# Shaping a minibinder against an AbiEi family antitoxin

The target was a type IV toxin-antitoxin system AbiEi family antitoxin domain-containing protein from Actinomycetota.

Target sequence: MAGKIQAQLWDVALDQYGYVTSRDARALDINVVELGKLAHRGQLEKVGHGVYRFPRYPVTQLDPYMLATLWAGGHGVLSHETILDLYELGDVNPAKIHMTIPRGHRLRRRGGELYVIHSADLDADQIGWFEGIPAVTPSTAIEQTIHVTPSHLARQAVHKAHDRGLIDTEARDRFLHQLEAAT

Starting 70-residue minibinder: MSEKGQVLFLLRYLFGVSPSSSDIDAIVDAVISVLKKYNVDKEEFAEFIHLLGEDIKRPELRKKLEEYLQ

A model of the two together, with the target as the first chain:
């Protein structure tokens, strides 16, 4: 029984940087008490409220970003300055991980001190994947930051995104027009 | 993240938006758009509805999604 439970949880963790949550366990019809037992035996490591990690899963520099989205209850989408930084779209270096959550979603938990939470309803076509982590598209990230980023950095991000094929010419021209109109 | 994981996330995200009654058709249209984009058939969709369980908070939304399955 425990070996089967571990195998089911491992299949989920393969898709999420080695993390598995209490929500994942419930979706598999696994009693969440089993996560605590596995953690007590050292087969999982508890890394947050209802969030666990397989210690044998390889660590990466992106682990904190996946953890952030899971901390947000599975509704967190990396966004804003975090996406500009991850795609290397200029000299943007945020001190915290930025996420967007739906307006109807309320986070009632501790541990979010390293996150900036933005409340907005995204369309499905604004949501993409950065190395398998839920993240807004580069176009959406530029749109989210264009009015709060210094003009030269915003212009840099637009040109870099276009040069790399992350936004099309229509989007580039629209953003540049917005920047010119605002100054 | 696998394509199955991406669909599950997007559906969960769409259901996490707090729809009014007037917005339910828009959510259903968005769901159908996701299913089309990922080439999800009705049997796979039924599995996703089961996995999402309590995330589908509105009975009217669940009913419309289940009608699509039929």
């Amino acid at each position: 029984m425990a070996g089967k439970i571990q195998a089911q949880l491992w299949d989920v963790a393969l898709d999420q940087y080695g993390y598995v949550t209490s929500r994942d366990a419930r979706a598999l019809d696994i009693n969440v008490v089993e996560l605590g037992k596995l953690a007590h035996r050292g087969q999982l490591e508890k890394v947050g409220h209802g969030v666990y990690r397989f210690p044998r899963y390889p660590v990466t520099q992106l682990d904190p970003y996946m953890l952030a989205t899971l901390w947000a209850g599975g509704h967190g989408v990396l966004s804003h300055e975090t996406i500009l930084d991850l795609y290397e779209l200029g000299d943007v270096n945020p001190a915290k991980i930025h996420m967007t959550i739906p307006r109807g979603h309320r986070l009632r938990r501790r541990g979010g001190e390293l996150y900036v939470i933005h409340s907005a309803d995204l369309d499905a076509d604004q949501i993409g994947w950065f190395e398998g982590i839920p993240a807004v598209t580069p176009s959406t990230a530029i749109e989210q930051t264009i009015h709060v980023t210094p003009s030269h950095l915003a212009r840099q991000a637009v040109h870099k995104a276009h040069d790399r094929g992350l936004i099309d010419t229509e989007a580039r021209d629209r953003f540049l027009h917005q920047l010119e109109a605002a100054t | 993240m696998s394509e199955k994981g991406q669909v599950l996330f997007l559906l969960r995200y769409l259901f996490g938006v707090s729809p009014s009654s007037s917005d339910i058709d828009a959510i259903v249209d968005a769901v159908i758009s996701v299913l089309k984009k990922y080439n999800v058939d009705k049997e796979e969709f039924a599995e996703f509805i089961h996995l999402l369980g309590e995330d589908i908070k509105r009975p009217e939304l669940r009913k419309k999604l289940e009608e699509y399955l039929q």

All structures and outcomes here were computed, and no experiment backs the predictions of binding.

## Helix 1 and the amino terminus

The first mutant, R12Q in helix 1 of the binder, ranked far lower than the starting design. Arg12 had packed against the target's His75 and Arg23, despite sharing the latter's positive charge. Glutamine removed that charge, yet the complex could no longer be modelled with confidence. The long arginine side chain may have contributed more through packing than it cost in repulsion. The starting design remained the template, the best design so far and the basis for the next mutant.

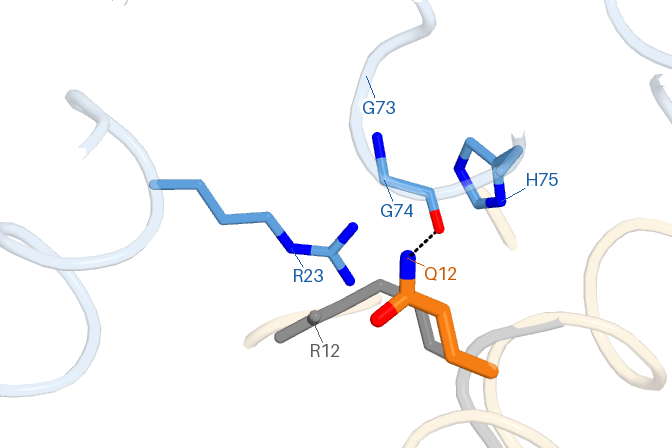
R12Q near the target's Arg23 and His75, with the old side chain gray, the new one orange and target residues blue. Only one of the repeated predictions is pictured each time, with dashes for its possible hydrogen bonds; the text counts only contacts that most of the models share.

M1L/G16H left predicted affinity about the same and was not adopted. In the binder's terminal loop, Met1 had lain against the target's Asp15, Trp129, Gly132 and Pro134. Leucine kept a similar footprint, adding Met66 and forming backbone hydrogen bonds with Asp15 and Gly132. In helix 1, His16 packed on the target's His75, which glycine had only grazed. Meanwhile, the binder's Arg12 lost His75 and its Tyr13 lost Val77, so gains and losses may have cancelled.

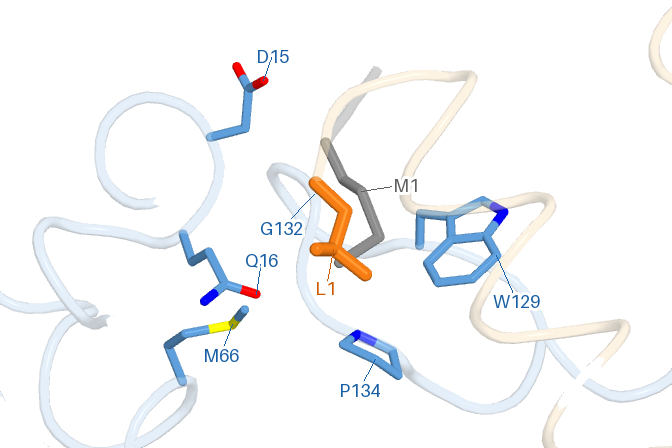
M1L among the target's Asp15, Met66, Trp129 and Pro134.

## Helix 3 and the target's Ala27

E43K/L51I, both in binder helix 3, ranked higher and became the template. Position 43 had no lasting target contact as either residue, and position 51 only brushed the target's Ala27 before and after, so direct contacts did not explain the gain. Elsewhere, the binder's Glu54 formed a salt bridge with Arg26, Tyr13 reached Ile101, and Gly16 made a backbone hydrogen bond with Gly104. The mutations may have subtly changed how the helices sat.

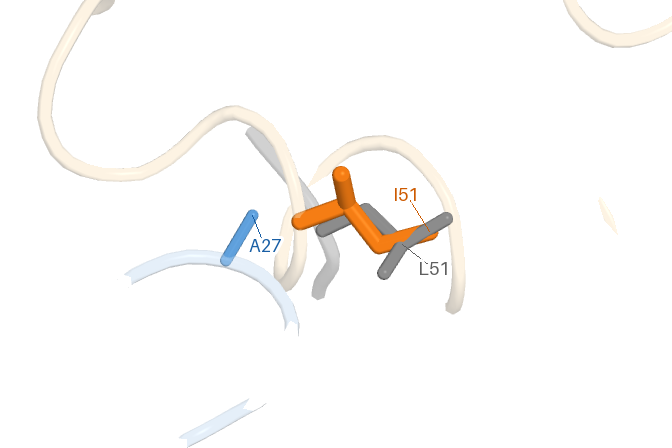
L51I beside the target's Ala27.

## The face of helix 1

Predicted affinity fell sharply with Y13Q/G16D, and no reliable binding mode emerged. The binder's Tyr13 had nestled among the target's Val77, Ile101, Pro102, Leu122 and Ile127, hydrogen bonding to the backbone of Ala120 and Leu122. Glutamine probably filled this nonpolar pocket poorly, while aspartate put a charge where Gly16 had approached the target backbone at Gly104. Either could have been responsible.

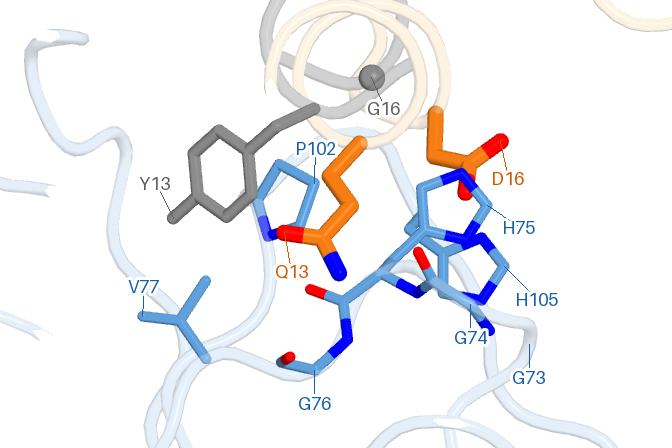
Y13Q/G16D laid onto the template's pose, near the target's His75, Val77, Pro102 and His105.

L10D/Y38K also ranked far lower, with an uncertain placement on the target. Leu10 in binder helix 1 had covered the target's strand residues Ile127 and Trp129, whereas Tyr38 in helix 2 had scarcely reached Trp129. Burying a carboxylate against nonpolar side chains is costly, which made L10D the likelier cause, though it was not tested alone.

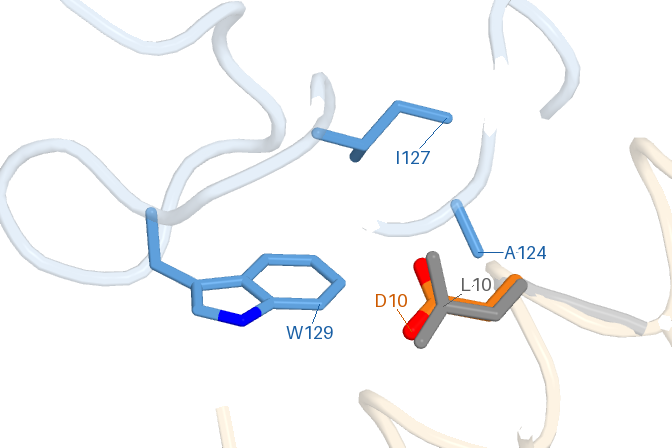
L10D laid onto the template's pose, beside the target's Ala124, Ile127 and Trp129.

F9I/Y13F was predicted to diminish binding greatly. The binder's Phe9 had spanned the target's Gly74, His75, Val77, Trp129 and Pro134, but isoleucine retained only Pro134. Phe13 kept the tyrosine's packing but, lacking a hydroxyl, lost its hydrogen bonds to the target backbone. The binder's Gln6 also lost its hydrogen bond to Trp129. Both poorer packing and missing polar contacts could have contributed.

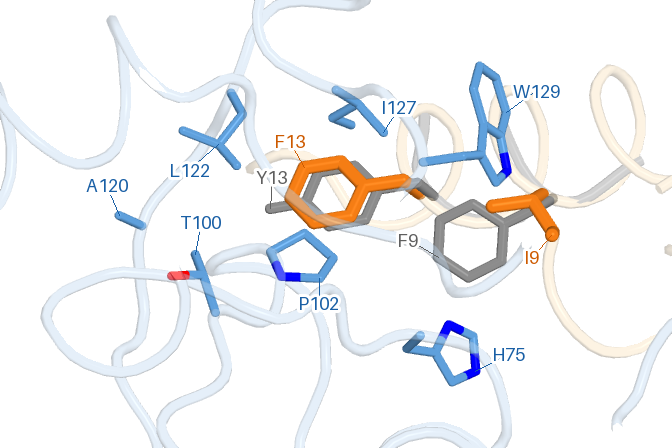
F9I/Y13F with the target's His75, Pro102, Leu122, Ile127 and Trp129.

With Y13W/S18A, predicted affinity rose, and both helix 1 mutations entered the template. Trp13 preserved the tyrosine's packing and extended it to the target's Thr100 and Asp121. It gave up the hydrogen bond to Ala120 but kept the one to the Leu122 backbone. Ala18 lost the contacts that serine had made with the target's Arg103 and Asp121. Fuller occupation of the pocket by the larger ring was a plausible explanation, although the two mutations were not separated.

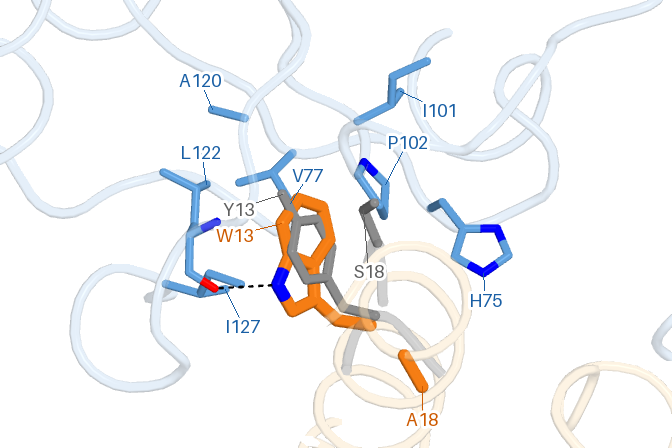
Y13W/S18A with the target's Val77, Ile101, Pro102, Leu122 and Ile127.

## Contacts around the target's Trp129 and His75

Q6I/F9I ranked far below the new template and gave no dependable model of the complex. Gln6 in binder helix 1 had both packed on and hydrogen bonded to the target's Trp129, and an isoleucine side chain cannot form that bond. The mutant also removed the Phe9 ring from His75, Val77, Trp129 and Pro134, so the role of Gln6 remained unresolved.

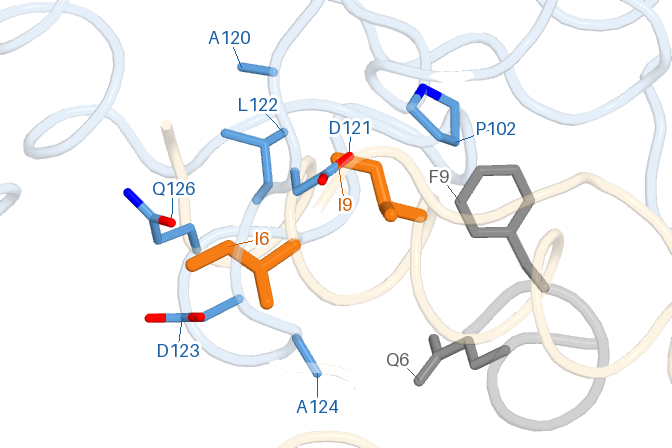
Q6I/F9I laid onto the template's pose, with the target's Pro102, Asp121, Leu122 and Ala124.

For F9M/R12I, predicted affinity fell steeply and the binder's position became uncertain. Flexible methionine replaced the flat ring at binder position 9. Short, branched isoleucine replaced Arg12, which had packed along the target's Gly74 and His75 and made a backbone hydrogen bond to His75. Both mutations were hydrophobic, suggesting that nonpolar character could not substitute for shape and reach.

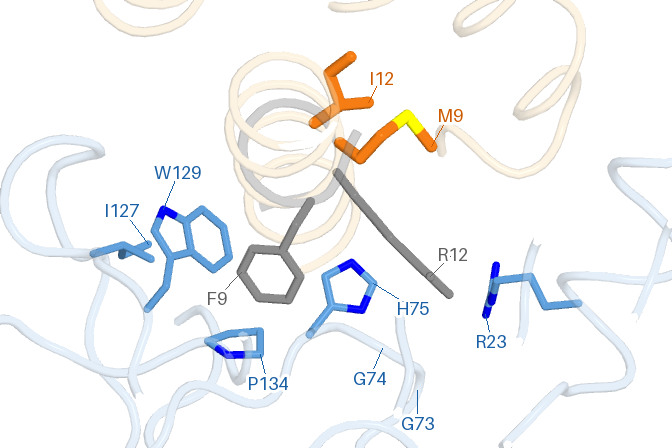
F9M/R12I laid onto the template's pose, near the target's Arg23, His75, Trp129 and Pro134.

F9V/V17I was predicted to diminish binding severely, again without a trustworthy pose. Valine was probably too small to bridge the target's Val77, Trp129 and Pro134 as Phe9 had. Further along binder helix 1, Val17 had rested on the target's Pro102 and Asp121, and the effect of enlarging it could not be judged separately.

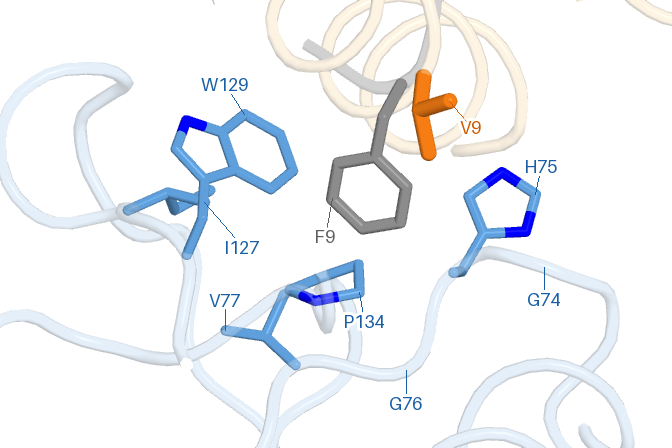
F9V laid onto the template's pose, among the target's His75, Val77, Trp129 and Pro134.

L10A/D55N ranked much lower, and no convincing complex was obtained. Alanine removed most of the binder side chain that had covered the target's Ile127 and Trp129. In helix 3, asparagine removed the charge behind Asp55's salt bridge with the target's Arg23. Either loss could have accounted for the result.

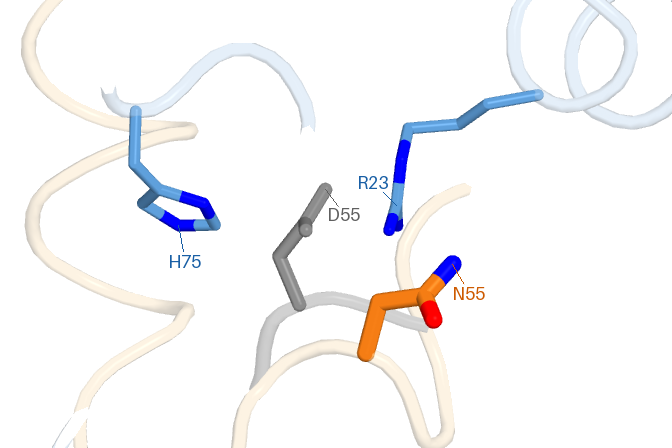
D55N laid onto the template's pose, near the target's Arg23 and His75.

## The target's Pro102 to His105 loop

P19E was predicted to boost binding and was carried forward. Pro19 in binder helix 1 had made no persistent target contact, whereas glutamate packed against the target's His105 and hydrogen bonded to it. The binder's Met1 also gained packing on Asp15. This single mutation could be credited with the improvement, perhaps because its longer, polar side chain extended the interface, or because removing proline eased the helix backbone.

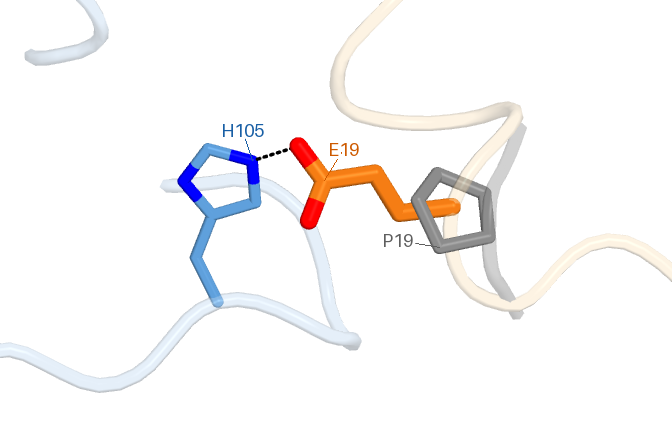
P19E beside the target's His105.

W13Y/E19P, which restored two starting residues in the binder, ranked lower. Tyrosine regained the hydrogen bond to the target's Ala120 backbone but lost tryptophan's packing on Thr100, Ile101 and Asp121. Proline gave up the contact with His105. This agreed with the earlier gains without showing how much each position mattered.

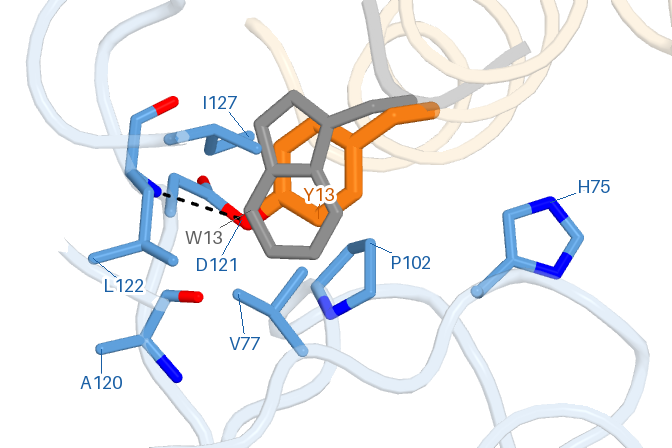
W13Y among the target's Val77, Pro102, Ala120, Leu122 and Ile127.

Predicted affinity fell with V17L/E54K. The binder's Leu17 touched the target's Pro102 and Asp121 just as valine had, although Trp13 lost Asp121 and Glu19 lost its hydrogen bond to His105. In helix 3, Glu54 had formed salt bridges with the target's Arg23 and Arg26, and lysine instead placed a positive charge near Arg26. That reversal offered the simplest explanation, but crowding by leucine could not be excluded.

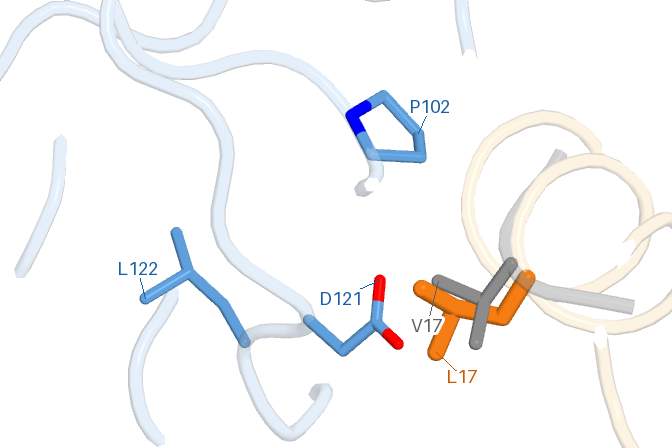
V17L beside the target's Pro102, Asp121 and Leu122.

## The target's Ile127, Trp129 and Pro134 surface

M1K/L10G ranked far lower. At the binder's terminus, Lys1 gained a salt bridge with the target's Asp15 but lost methionine's contact with Pro134. Gly10 left Ile127 and Trp129 without the leucine's packing, and the binder's Gln6 no longer hydrogen bonded to Trp129. Glycine also tends to destabilize helices, and the new ion pair apparently could not offset these costs.

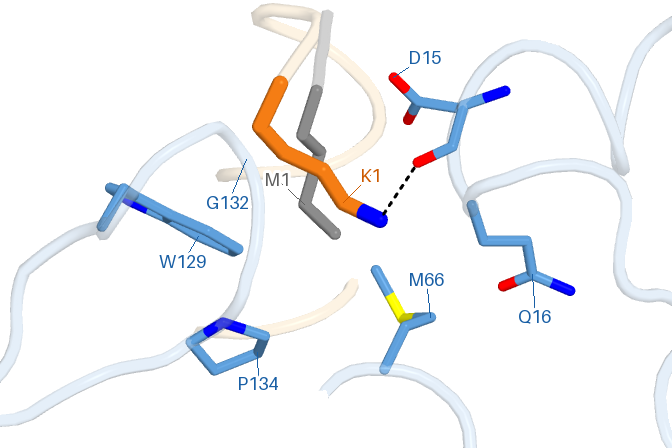
M1K with the target's Asp15, Trp129, Gly132 and Pro134.

F9H/L10S was predicted to diminish binding substantially. The binder's His9 still touched the target's Trp129 and Pro134 but missed Val77. Ser10 lost Ile127 and made only glancing contact with Trp129, while Glu19 parted from His105. Two smaller, more polar residues probably covered this hydrophobic surface poorly.

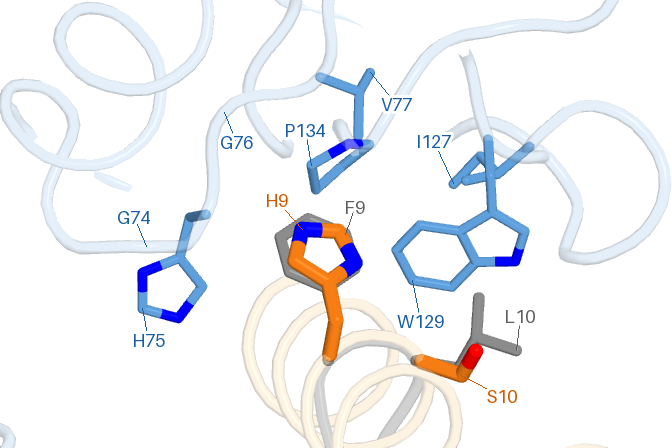
F9H/L10S near the target's Val77, Ile127, Trp129 and Pro134.

F9Y left the ranking essentially unchanged, so the template kept phenylalanine. The binder's Tyr9 preserved packing on the target's Trp129 and Pro134, traded Val77 for Gly74, and hydrogen bonded to the backbone of Gly74 and Gly76. Elsewhere, the binder's Asp55 gained a hydrogen bond to His75, while Glu19 lost His105 and Trp13 lost Asp121. The site appeared to accept either six-membered ring, with no net benefit from the hydroxyl.

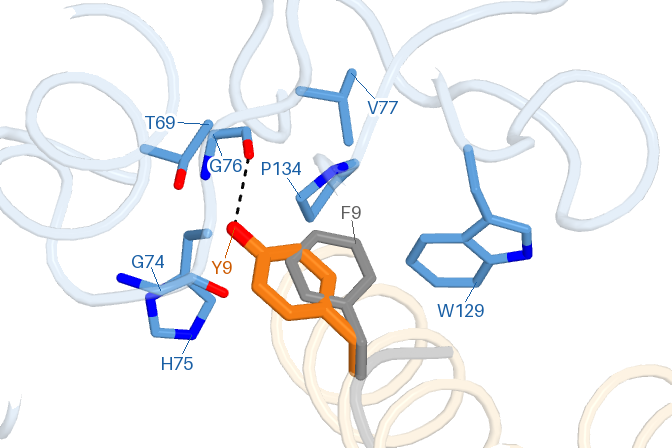
F9Y with the target's Gly74, Gly76, Val77, Trp129 and Pro134.

## The assembled interface

The best design carried Y13W/S18A/P19E/E43K/L51I. It ranked far higher than the starting design, and its interface was predicted with confidence.

Final sequence: MSEKGQVLFLLRWLFGVAESSSDIDAIVDAVISVLKKYNVDKKEFAEFIHILGEDIKRPELRKKLEEYLQ

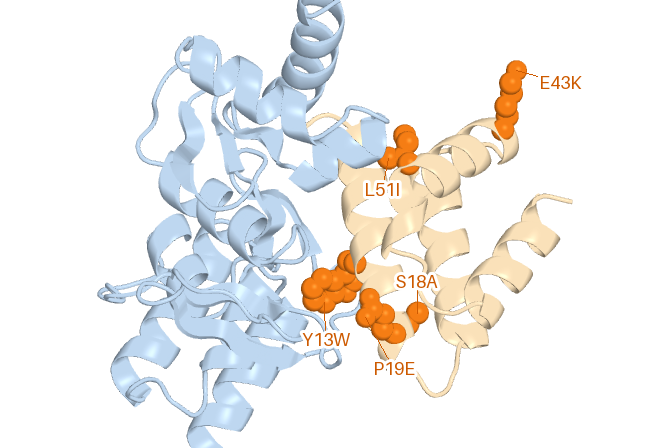
The whole final complex, with the target pale blue, the binder pale orange and side chains that differ from the start as orange spheres.

The predictions favored an interface carried mainly by binder helix 1. Position 9 called for phenylalanine or tyrosine against the target's Trp129 and Pro134, and position 10 for a bulky hydrophobe like leucine over Ile127 and Trp129. Position 13 suited a large aromatic able to hydrogen bond to the Leu122 backbone, with tryptophan in the best design. Arginine was favored at position 12 beside His75, and glutamate at 19 beside His105. Around this core, the best design kept Met1 and Gln6 on Trp129, Val17 on Pro102, and acidic Glu54 and Asp55 facing the target's Arg23 and Arg26.

The predictions argued against aliphatic residues or histidine at position 9, small or polar residues at 10, shortening Arg12, glutamine or phenylalanine at 13, and removing the negative charges at 54 and 55. Most of these warnings came from double mutants, so they were less certain than the single-mutation results at positions 12 and 19.